# Side-chain substitutions in a minibinder against a DUF2283 domain-containing protein

The starting design was a 64-residue minibinder with two helices, modelled against a DUF2283 domain-containing protein.

Target sequence: MRRDYFELDVTNVDWVENDGDPSKPNVVIEFTGAAAELEERLTDRSGNLLDESEVDAALRLTDDLDDPDAGGVVAVTNRITGEFVLELNEDADDVLKFVRAARRYGEATGDDGRYRVEIRVDGEELAVYEKATFLVYSEDGDLLRSHSLIPSGIEL

Starting binder sequence: LRPPEEYTDEEIEALKEELRQKFEELKREEGGLSGEEVWEKHDEYFEPLHALFFEREWRERQRQ

The two are predicted to dock like this:
């Protein structure tokens, strides 16, 4: 699947800067390619849709964060096999802003679900996940814990 | 675990199979926990493995 067949839209993050009431950050990923290809990656060997415990969301930076135009690749991955379900290019700042909003939401509400992911094909809902983990990797593949959202929360 | 760049593709693939077996073992032993609860409880083991698996997928993209 090609990255440019995916579009990402983020909502419910402006309250952080506007001192508004906390809202659960939401990301919508739209796919405009062949639905069967994405559906296959979102299903297990038994044909069941992967649940929220079986997927991860991550960003891998493709540039140094000191670059004001730093980019990265957002991926949804199968947690057990490690395979990418989907991937797309995004501005690093936009993704990191979303991750910070999710962290703030969890801190303010105590909700176990820190953000919500909707995956859609041609405007039709395919999957919805409530997640608490978002992993951010440097260009070299090192986990950037300070930029990540990690539920074990005890570790700094 | 070693930094991800120090692992060969073959080593990472072997670790994927080990993870699958370990995850199923823990689910069986901890019979009241969901998969997510197993993952969270053992995150010091699973988190480093995610980085390795992501690196493996990343290498394939760089080759294309």
């Amino acid at each position: 699947m090609r990255r440019d067949y995916f579009e990402l839209d983020v909502t419910n993050v402006d309250w952080v800067e506007n001192d508004g009431d906390p809202s659960k950050p939401n990301v919508v990923i739209e796919f405009t390619g062949a639905a069967a290809e994405l559906e296959e990656r979102l299903t297990d060997r038994s044909g069941n849709l992967l649940d929220e415990s079986e997927v991860d969301a991550a960003l891998r930076l493709t540039d140094d964060l000191d670059d004001p135009d730093a980019g990265g690749v957002v991926a949804v991955t199968n947690r057990i096999t490690g395979e990418f379900v989907l991937e797309l290019n995004e501005d690093a700042d936009d993704v990191l802003k979303f991750v910070r909003a999710a962290r703030r939401y969890g801190e303010a509400t105590g909700d176990d679900g820190r953000y919500r992911v909707e995956i859609r094909v041609d405007g039709e809902e395919l999957a919805v996940y409530e997640k608490a983990t978002f992993l951010v990797y440097s260009e070299d593949g090192d986990l950037l814990r300070s930029h990540s959202l990690i539920p074990s929360g005890i570790e700094l | 675990l070693r930094p991800p760049e120090e692992y060969t593709d073959e080593e990472i693939e072997a670790l994927k199979e080990e993870l699958r077996q370990k995850f199923e073992e823990l689910k069986r032993e901890e019979g009241g926990l969901s998969g997510e609860e197993v993952w969270e409880k053992h995150d010091e083991y699973f988190e480093p493995l995610h980085a390795l698996f992501f690196e493996r997928e990343w290498r394939e993209r760089q080759r294309q």

Binder helix 1 lay against the target loop containing Ile80 and Thr81. Helix 2 made most of the contacts, running from target Ser53 across the strand residues Asp56, Arg60 and Tyr137 to Phe84 and Glu87. All structures and binding outcomes here were computed, not measured. Each variant was built on and compared with the incumbent, the best design up to that point.

## 1. Glu5Tyr and Glu55Ile

In comparison with the incumbent, the binder carrying Glu5Tyr and Glu55Ile showed a large loss of predicted affinity. Glu5, in a binder loop, had sat near the like-charged target Asp142, while Glu55 in helix 2 had formed a salt bridge with target Arg60. The variant could not be placed reliably. Losing the bridge may have contributed, but the two effects were not separable.

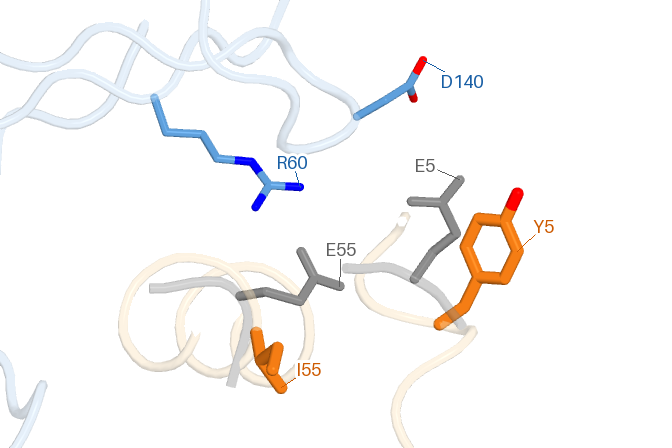
Glu5Tyr and Glu55Ile laid onto the earlier pose near target Arg60 and Asp140, with old side chains gray, new ones orange and target residues blue. The close-ups each come from a single predicted structure, whose polar contacts are dashed; the description keeps to bonds found in a majority of the models.

## 2. Arg20Asn

Arg20Asn was judged detrimental to predicted binding. In helix 1, arginine had packed against target Ile80, which asparagine only grazed. The shorter side chain probably lacked the reach to cover this hydrophobic residue.

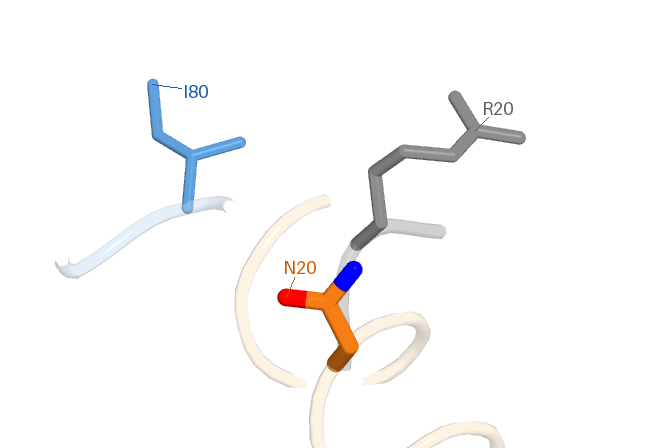
Arg20Asn beside target Ile80.

## 3. His50Pro

After His50Pro, predicted affinity fell far below the incumbent's. The histidine had packed against target Asp56, Leu135 and Tyr137 and hydrogen-bonded to Tyr137. No dependable binding arrangement emerged with proline, which cannot offer that bond and probably also distorted helix 2.

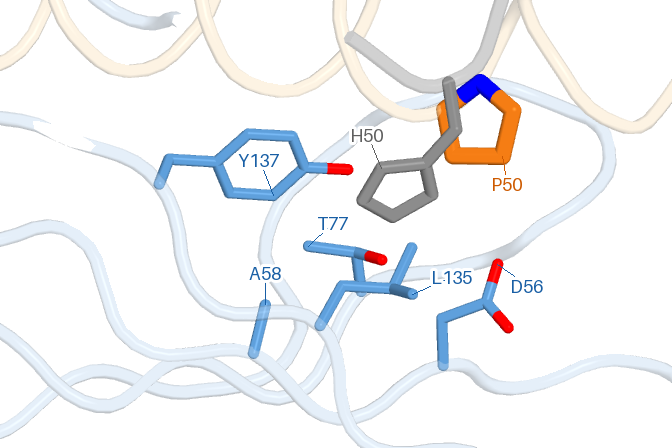
His50Pro among target Asp56, Leu135 and Tyr137.

## 4. Glu36Trp

Relative to the incumbent, Glu36Trp was predicted to bind far worse. Glu36, early in helix 2, had rested against target Ser53, and the variant's position on the target was uncertain. A bulky, uncharged ring may have been a poor match for this polar site.

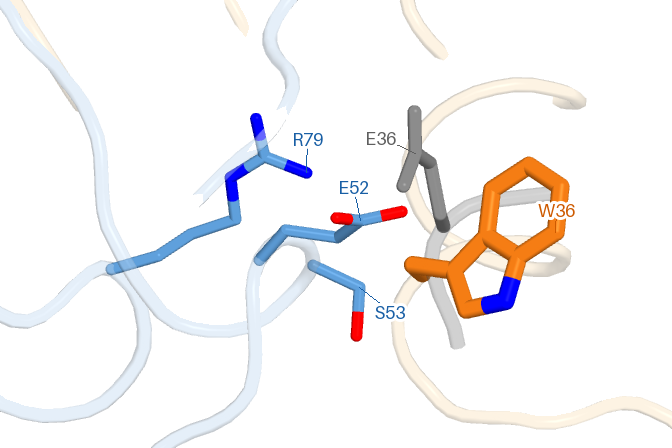
Glu36Trp near target Glu52, Ser53 and Arg79.

## 5. Glu57Tyr

The binder with Glu57Tyr was a weaker predicted hit than the incumbent. This helix 2 glutamate had packed along target Gly82, Glu83 and Phe84 and hydrogen-bonded to the Phe84 backbone. Tyrosine lost that bond and the Gly82 contact, and binder His50 lost its bond to target Tyr137. The ring apparently fitted the loop less well.

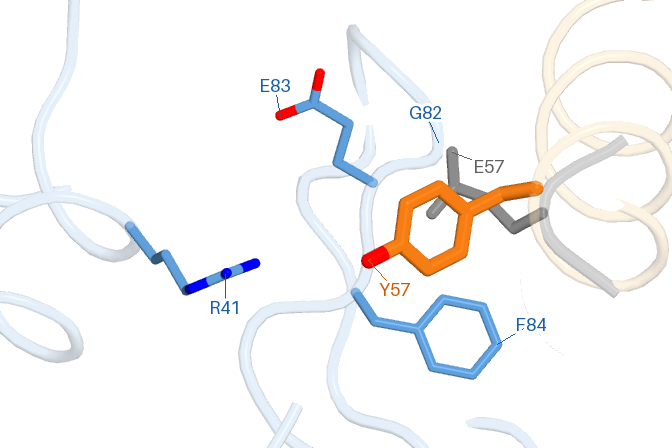
Glu57Tyr beside target Gly82, Glu83 and Phe84.

## 6. Phe23Met and His50Val

Compared with the incumbent, the binder carrying Phe23Met and His50Val lost much of its predicted affinity. Phe23 in helix 1 had packed on target Ile80, and His50 had met target Asp56, Leu135 and Tyr137. Modelling gave no trustworthy complex. Valine is short and has no polar group to offer this site, though either substitution could have been responsible.

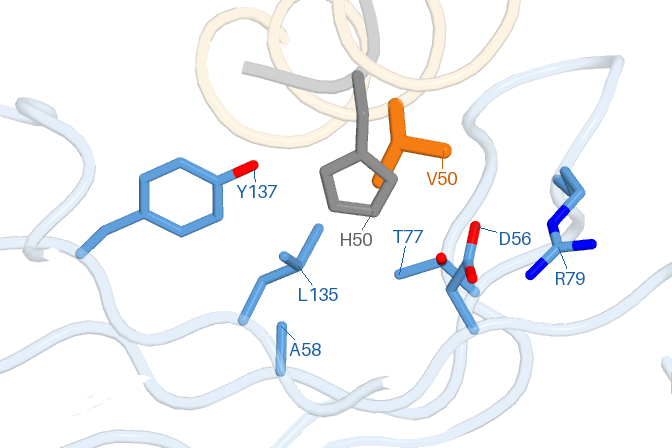
His50Val laid onto the earlier pose near target Asp56, Leu135 and Tyr137.

## 7. Trp39Asp

The computed verdict on Trp39Asp was unfavorable. The helix 2 tryptophan had covered target Arg79 and Ile80, whereas aspartate made no consistent contact. Binder Phe46 came to rest on Arg79, but contacts with target Ser53 and Leu143 disappeared. A broad ring seemed more useful here than a small negative charge.

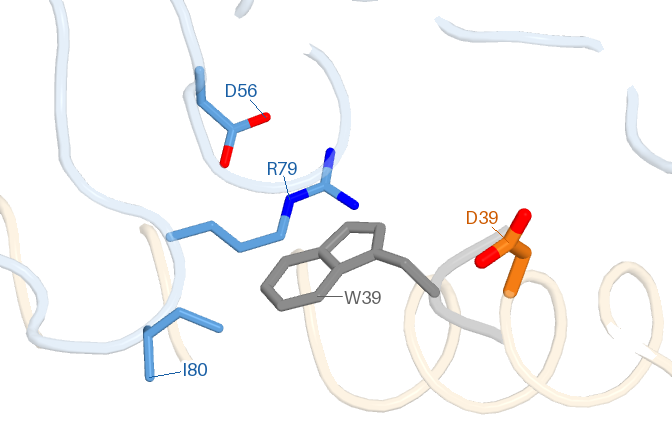
Trp39Asp near target Asp56, Arg79 and Ile80.

## 8. Phe23Ala

Following Phe23Ala, the binder was expected to have lower affinity than the incumbent. Phenylalanine had packed against target Ile80, but alanine kept no lasting contact. A methyl group was probably too small to shield the isoleucine.

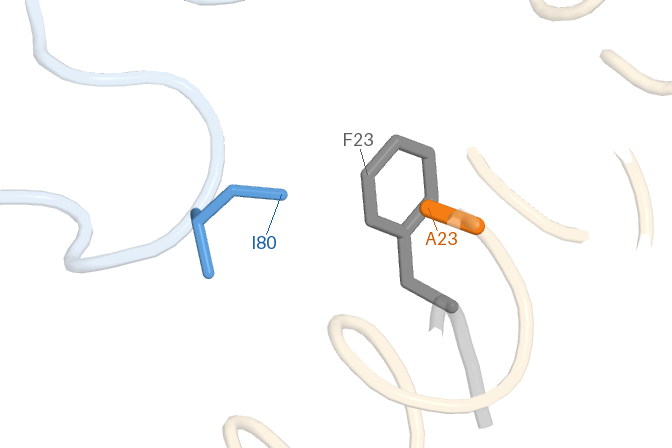
Phe23Ala beside target Ile80.

## 9. His50Arg

Relative to the incumbent, His50Arg was predicted to bind better. Histidine's packing and its hydrogen bond to target Tyr137 gave way to a salt bridge with target Asp56, and binder Trp39 gained a hydrogen bond to the target Ser53 backbone. These gains apparently outweighed the new proximity to the like-charged target Arg79. The variant became the incumbent.

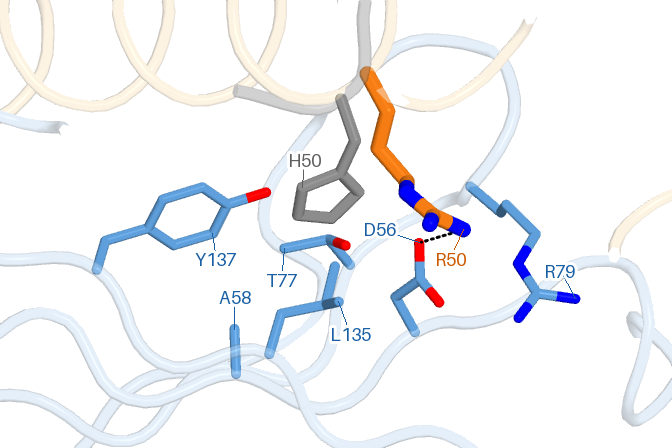
His50Arg among target Asp56, Arg79, Leu135 and Tyr137.

## 10. Glu36Met

Glu36Met gave a weaker predicted hit than the incumbent, in which Glu36 now formed salt bridges with target Arg79 and Lys131. Methionine retained only the packing on target Ser53, and contacts farther along helix 2 were rearranged. Together with the tryptophan result, this suggested that the site favored a negative charge.

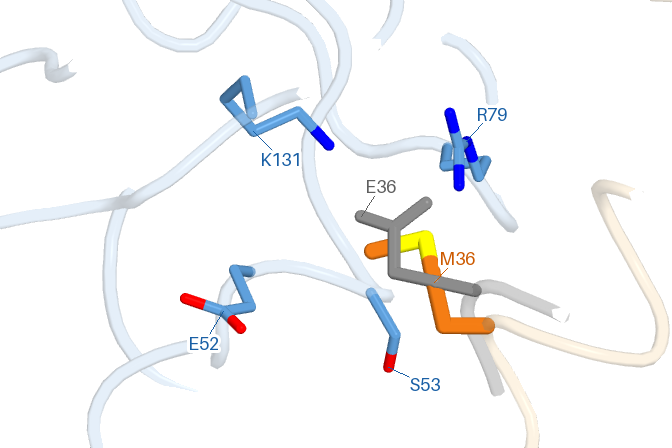
Glu36Met near target Ser53, Arg79 and Lys131.

## 11. Phe54Tyr

In comparison with the incumbent, the binder carrying Phe54Tyr gained predicted affinity. The helix 2 ring still packed against target Arg60, Phe84 and Tyr137, but no longer against Ala58 or Thr77. No hydrogen bond appeared for the added hydroxyl, so the contacts did not explain the gain. The substitution was carried forward.

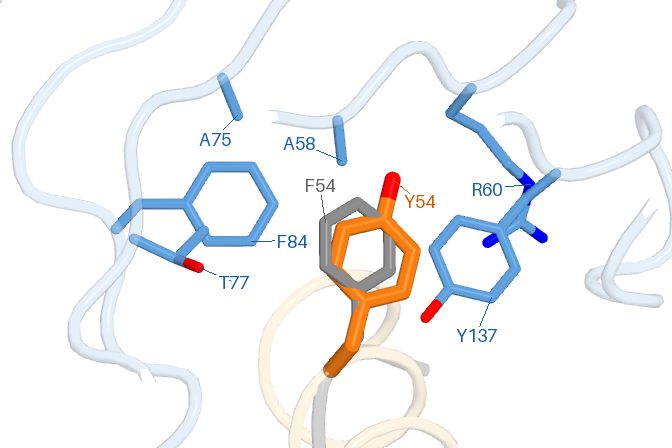
Phe54Tyr among target Ala58, Arg60, Thr77, Phe84 and Tyr137.

## 12. Glu57Met

Glu57Met was rated strongly detrimental to predicted binding. Methionine removed a like-charge pairing with target Glu83 and still packed on Glu83 and Phe84, but, like tyrosine, lost the contact with target Gly82. Glutamate may have suited this loop's backbone better, although the contacts did not account for so large a loss.

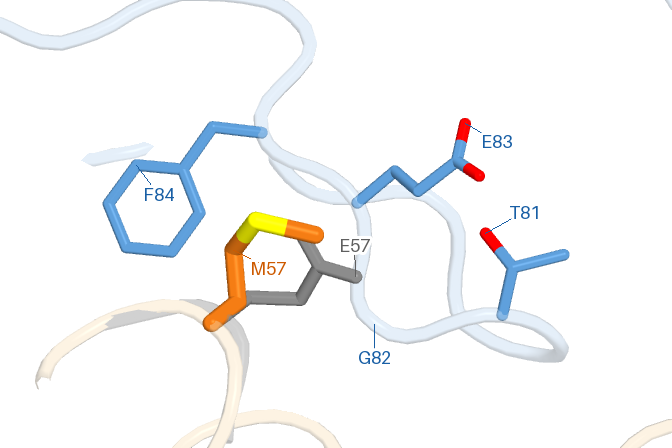
Glu57Met beside target Gly82, Glu83 and Phe84.

## 13. Ala51Phe

After Ala51Phe, predicted affinity was roughly level with the incumbent's. Alanine in helix 2 had only brushed target Tyr137, while phenylalanine packed on both Tyr137 and Gly141. However, binder Glu47 lost its salt bridge to target Arg145, and binder Tyr54 left target Arg60. Gains and losses may have cancelled, and the substitution was not kept.

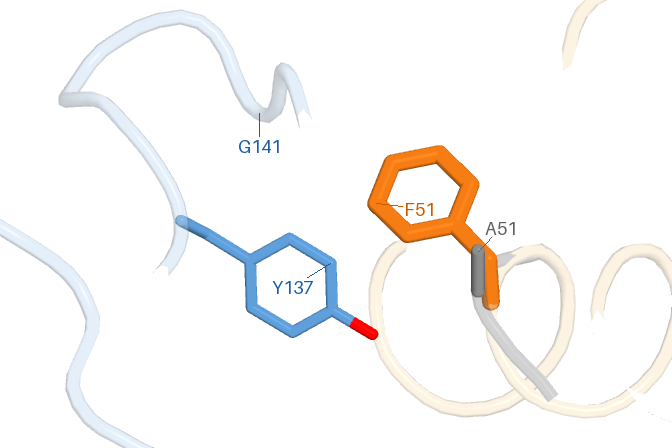
Ala51Phe beside target Tyr137 and Gly141.

## 14. Arg61His

Against the incumbent, Arg61His was predicted to bind much worse. Arginine, near the end of helix 2, had packed on target Phe84 and formed a salt bridge with target Glu87, despite lying near target Arg41. Histidine kept the packing but offered Glu87 only a hydrogen bond. The long, fully charged side chain therefore appeared important.

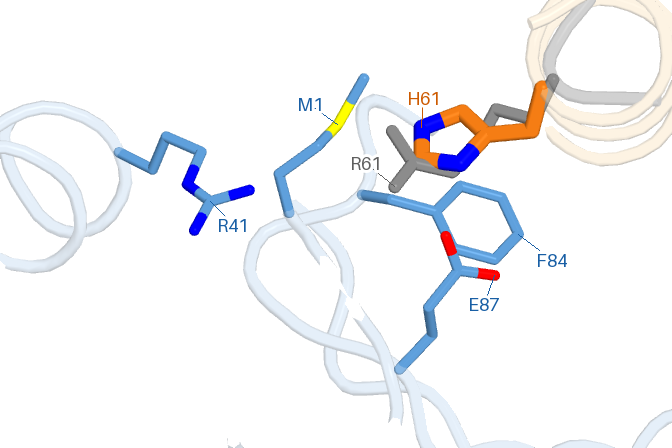
Arg61His near target Arg41, Phe84 and Glu87.

## 15. Lys16Arg and Ala51His

The binder with Lys16Arg and Ala51His was a stronger predicted hit than the incumbent. In helix 1, Arg16 preserved lysine's packing and backbone hydrogen bond at target Thr81. His51 packed on target Tyr137, which alanine had scarcely reached, and hydrogen-bonded to the target Gly141 backbone. A ring that can also make polar contacts plausibly suited this spot, but neither substitution was tested alone. Both were retained.

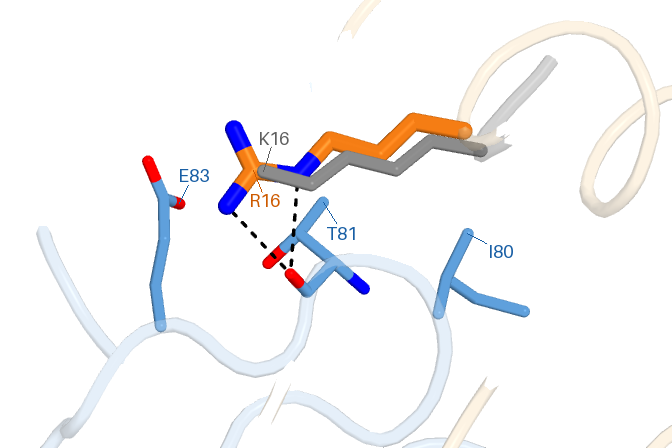
Lys16Arg near target Ile80, Thr81 and Glu83.

## 16. Glu36Asp and Phe53Tyr

Compared with the incumbent, the binder carrying Glu36Asp and Phe53Tyr showed a loss of predicted affinity. Asp36 kept the salt bridges to target Arg79 and Lys131 and touched Ser53, but lay near the like-charged target Glu52. In helix 2, Tyr53 extended phenylalanine's packing on target Thr81 to Ile80, while binder Arg20 lost its Ile80 contact. Charge repulsion or crowding could have been the cause, and the pair did not distinguish them.

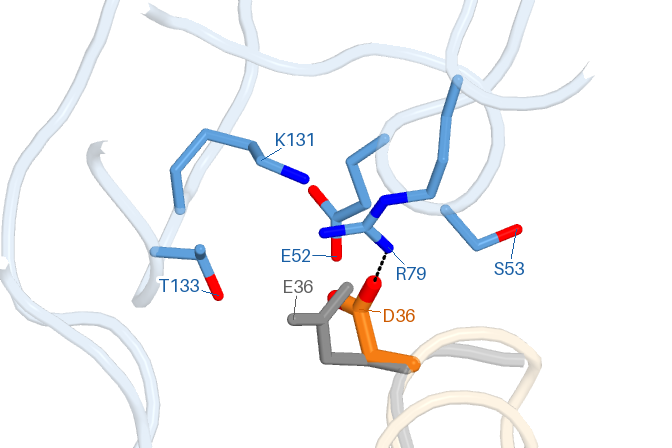
Glu36Asp near target Glu52, Ser53, Arg79 and Lys131.

## 17. Leu19Lys

The computed verdict on Leu19Lys was favorable. Leucine in helix 1 had only packed on target Ile80. Lysine maintained that packing and added hydrogen bonds to the backbone of target Arg79 and Ile80, probably because it pairs a long hydrocarbon stem with a donor tip. Binder His51 also moved its hydrogen bond from target Gly141 to Tyr137 and packed on Leu143. This variant became the incumbent.

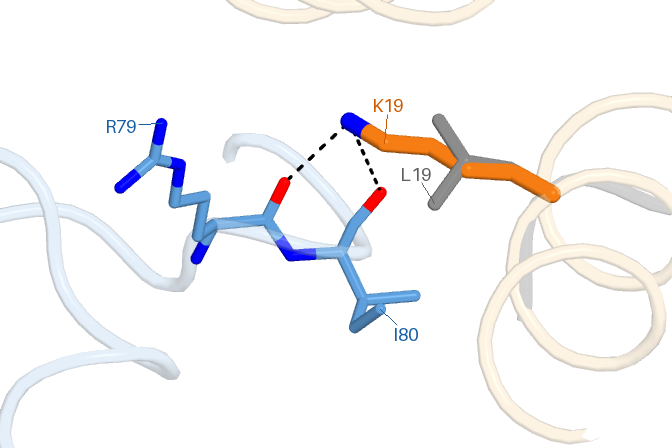
Leu19Lys beside target Arg79 and Ile80.

## 18. Arg20Asn and Glu47Leu

After Arg20Asn and Glu47Leu, predicted affinity dropped far below the incumbent's. Asn20 gave up arginine's packing on target Ile80, and binder Lys19 and Phe23 lost theirs too. In helix 2, Glu47 had held no consistent contact in the incumbent, and leucine merely skimmed target Leu135, Arg145 and Ile150. Arg20Asn had been unfavorable alone in an earlier design and probably contributed, but the share due to Glu47Leu was unknown.

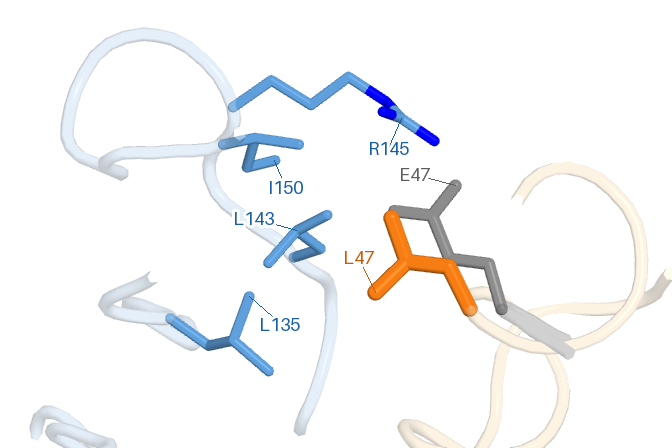
Glu47Leu near target Leu135, Arg145 and Ile150.

## 19. Phe23Ile

Relative to the incumbent, Phe23Ile was predicted to bind about equally well. Both side chains packed on target Ile80. Given the loss with alanine, the position appeared to need hydrophobic bulk but not an aromatic ring. The incumbent remained in place.

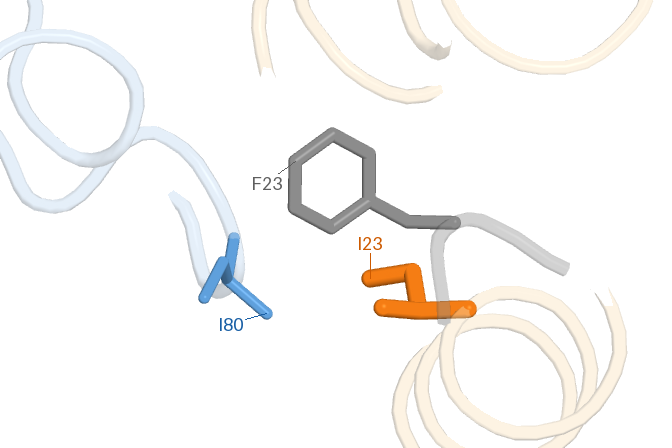
Phe23Ile beside target Ile80.

## Final design and target preferences

The best design was variant 17, carrying Lys16Arg, Leu19Lys, His50Arg, Ala51His and Phe54Tyr. It was predicted to bind far better than the starting design, and its interface was modelled with confidence.

Final binder sequence: LRPPEEYTDEEIEALREEKRQKFEELKREEGGLSGEEVWEKHDEYFEPLRHLFYEREWRERQRQ

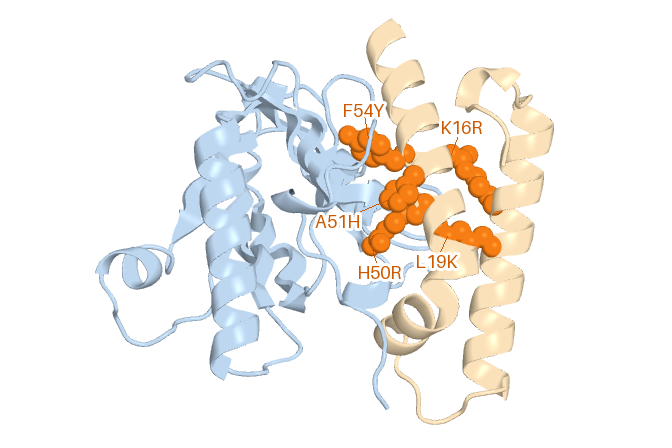
The whole final complex, with the target pale blue, the binder pale orange and side chains that differ from the start shown as orange spheres.

At the target loop from Arg79 to Thr81, the predictions favored surrounding Ile80 with substantial side chains: binder Arg20, Trp39 and either phenylalanine or isoleucine at position 23. Long hydrogen-bond donors at binder positions 16 and 19 engaged the loop's backbone, with Lys19 supported by a single substitution.

Along helix 2, they favored complementary charges, with binder Glu36 facing target Arg79, Arg50 facing target Asp56 and Arg61 facing target Glu87. Binder Glu55 also paired with target Arg60, though it was never changed alone. Rings covered the surface between these pairs. Binder His51 met target Tyr137 and Leu143, Tyr54 met target Arg60, Phe84 and Tyr137, and the untested Trp58 met target Arg60, Thr62, Val73 and Phe84. Glutamate was preferred at binder position 57, against target Gly82 to Phe84.

The predictions argued against small side chains around target Ile80, proline at binder position 50, histidine at 61, and large uncharged replacements for Glu36 or Glu57. Relieving a like-charge pairing did not help when a useful contact went with it.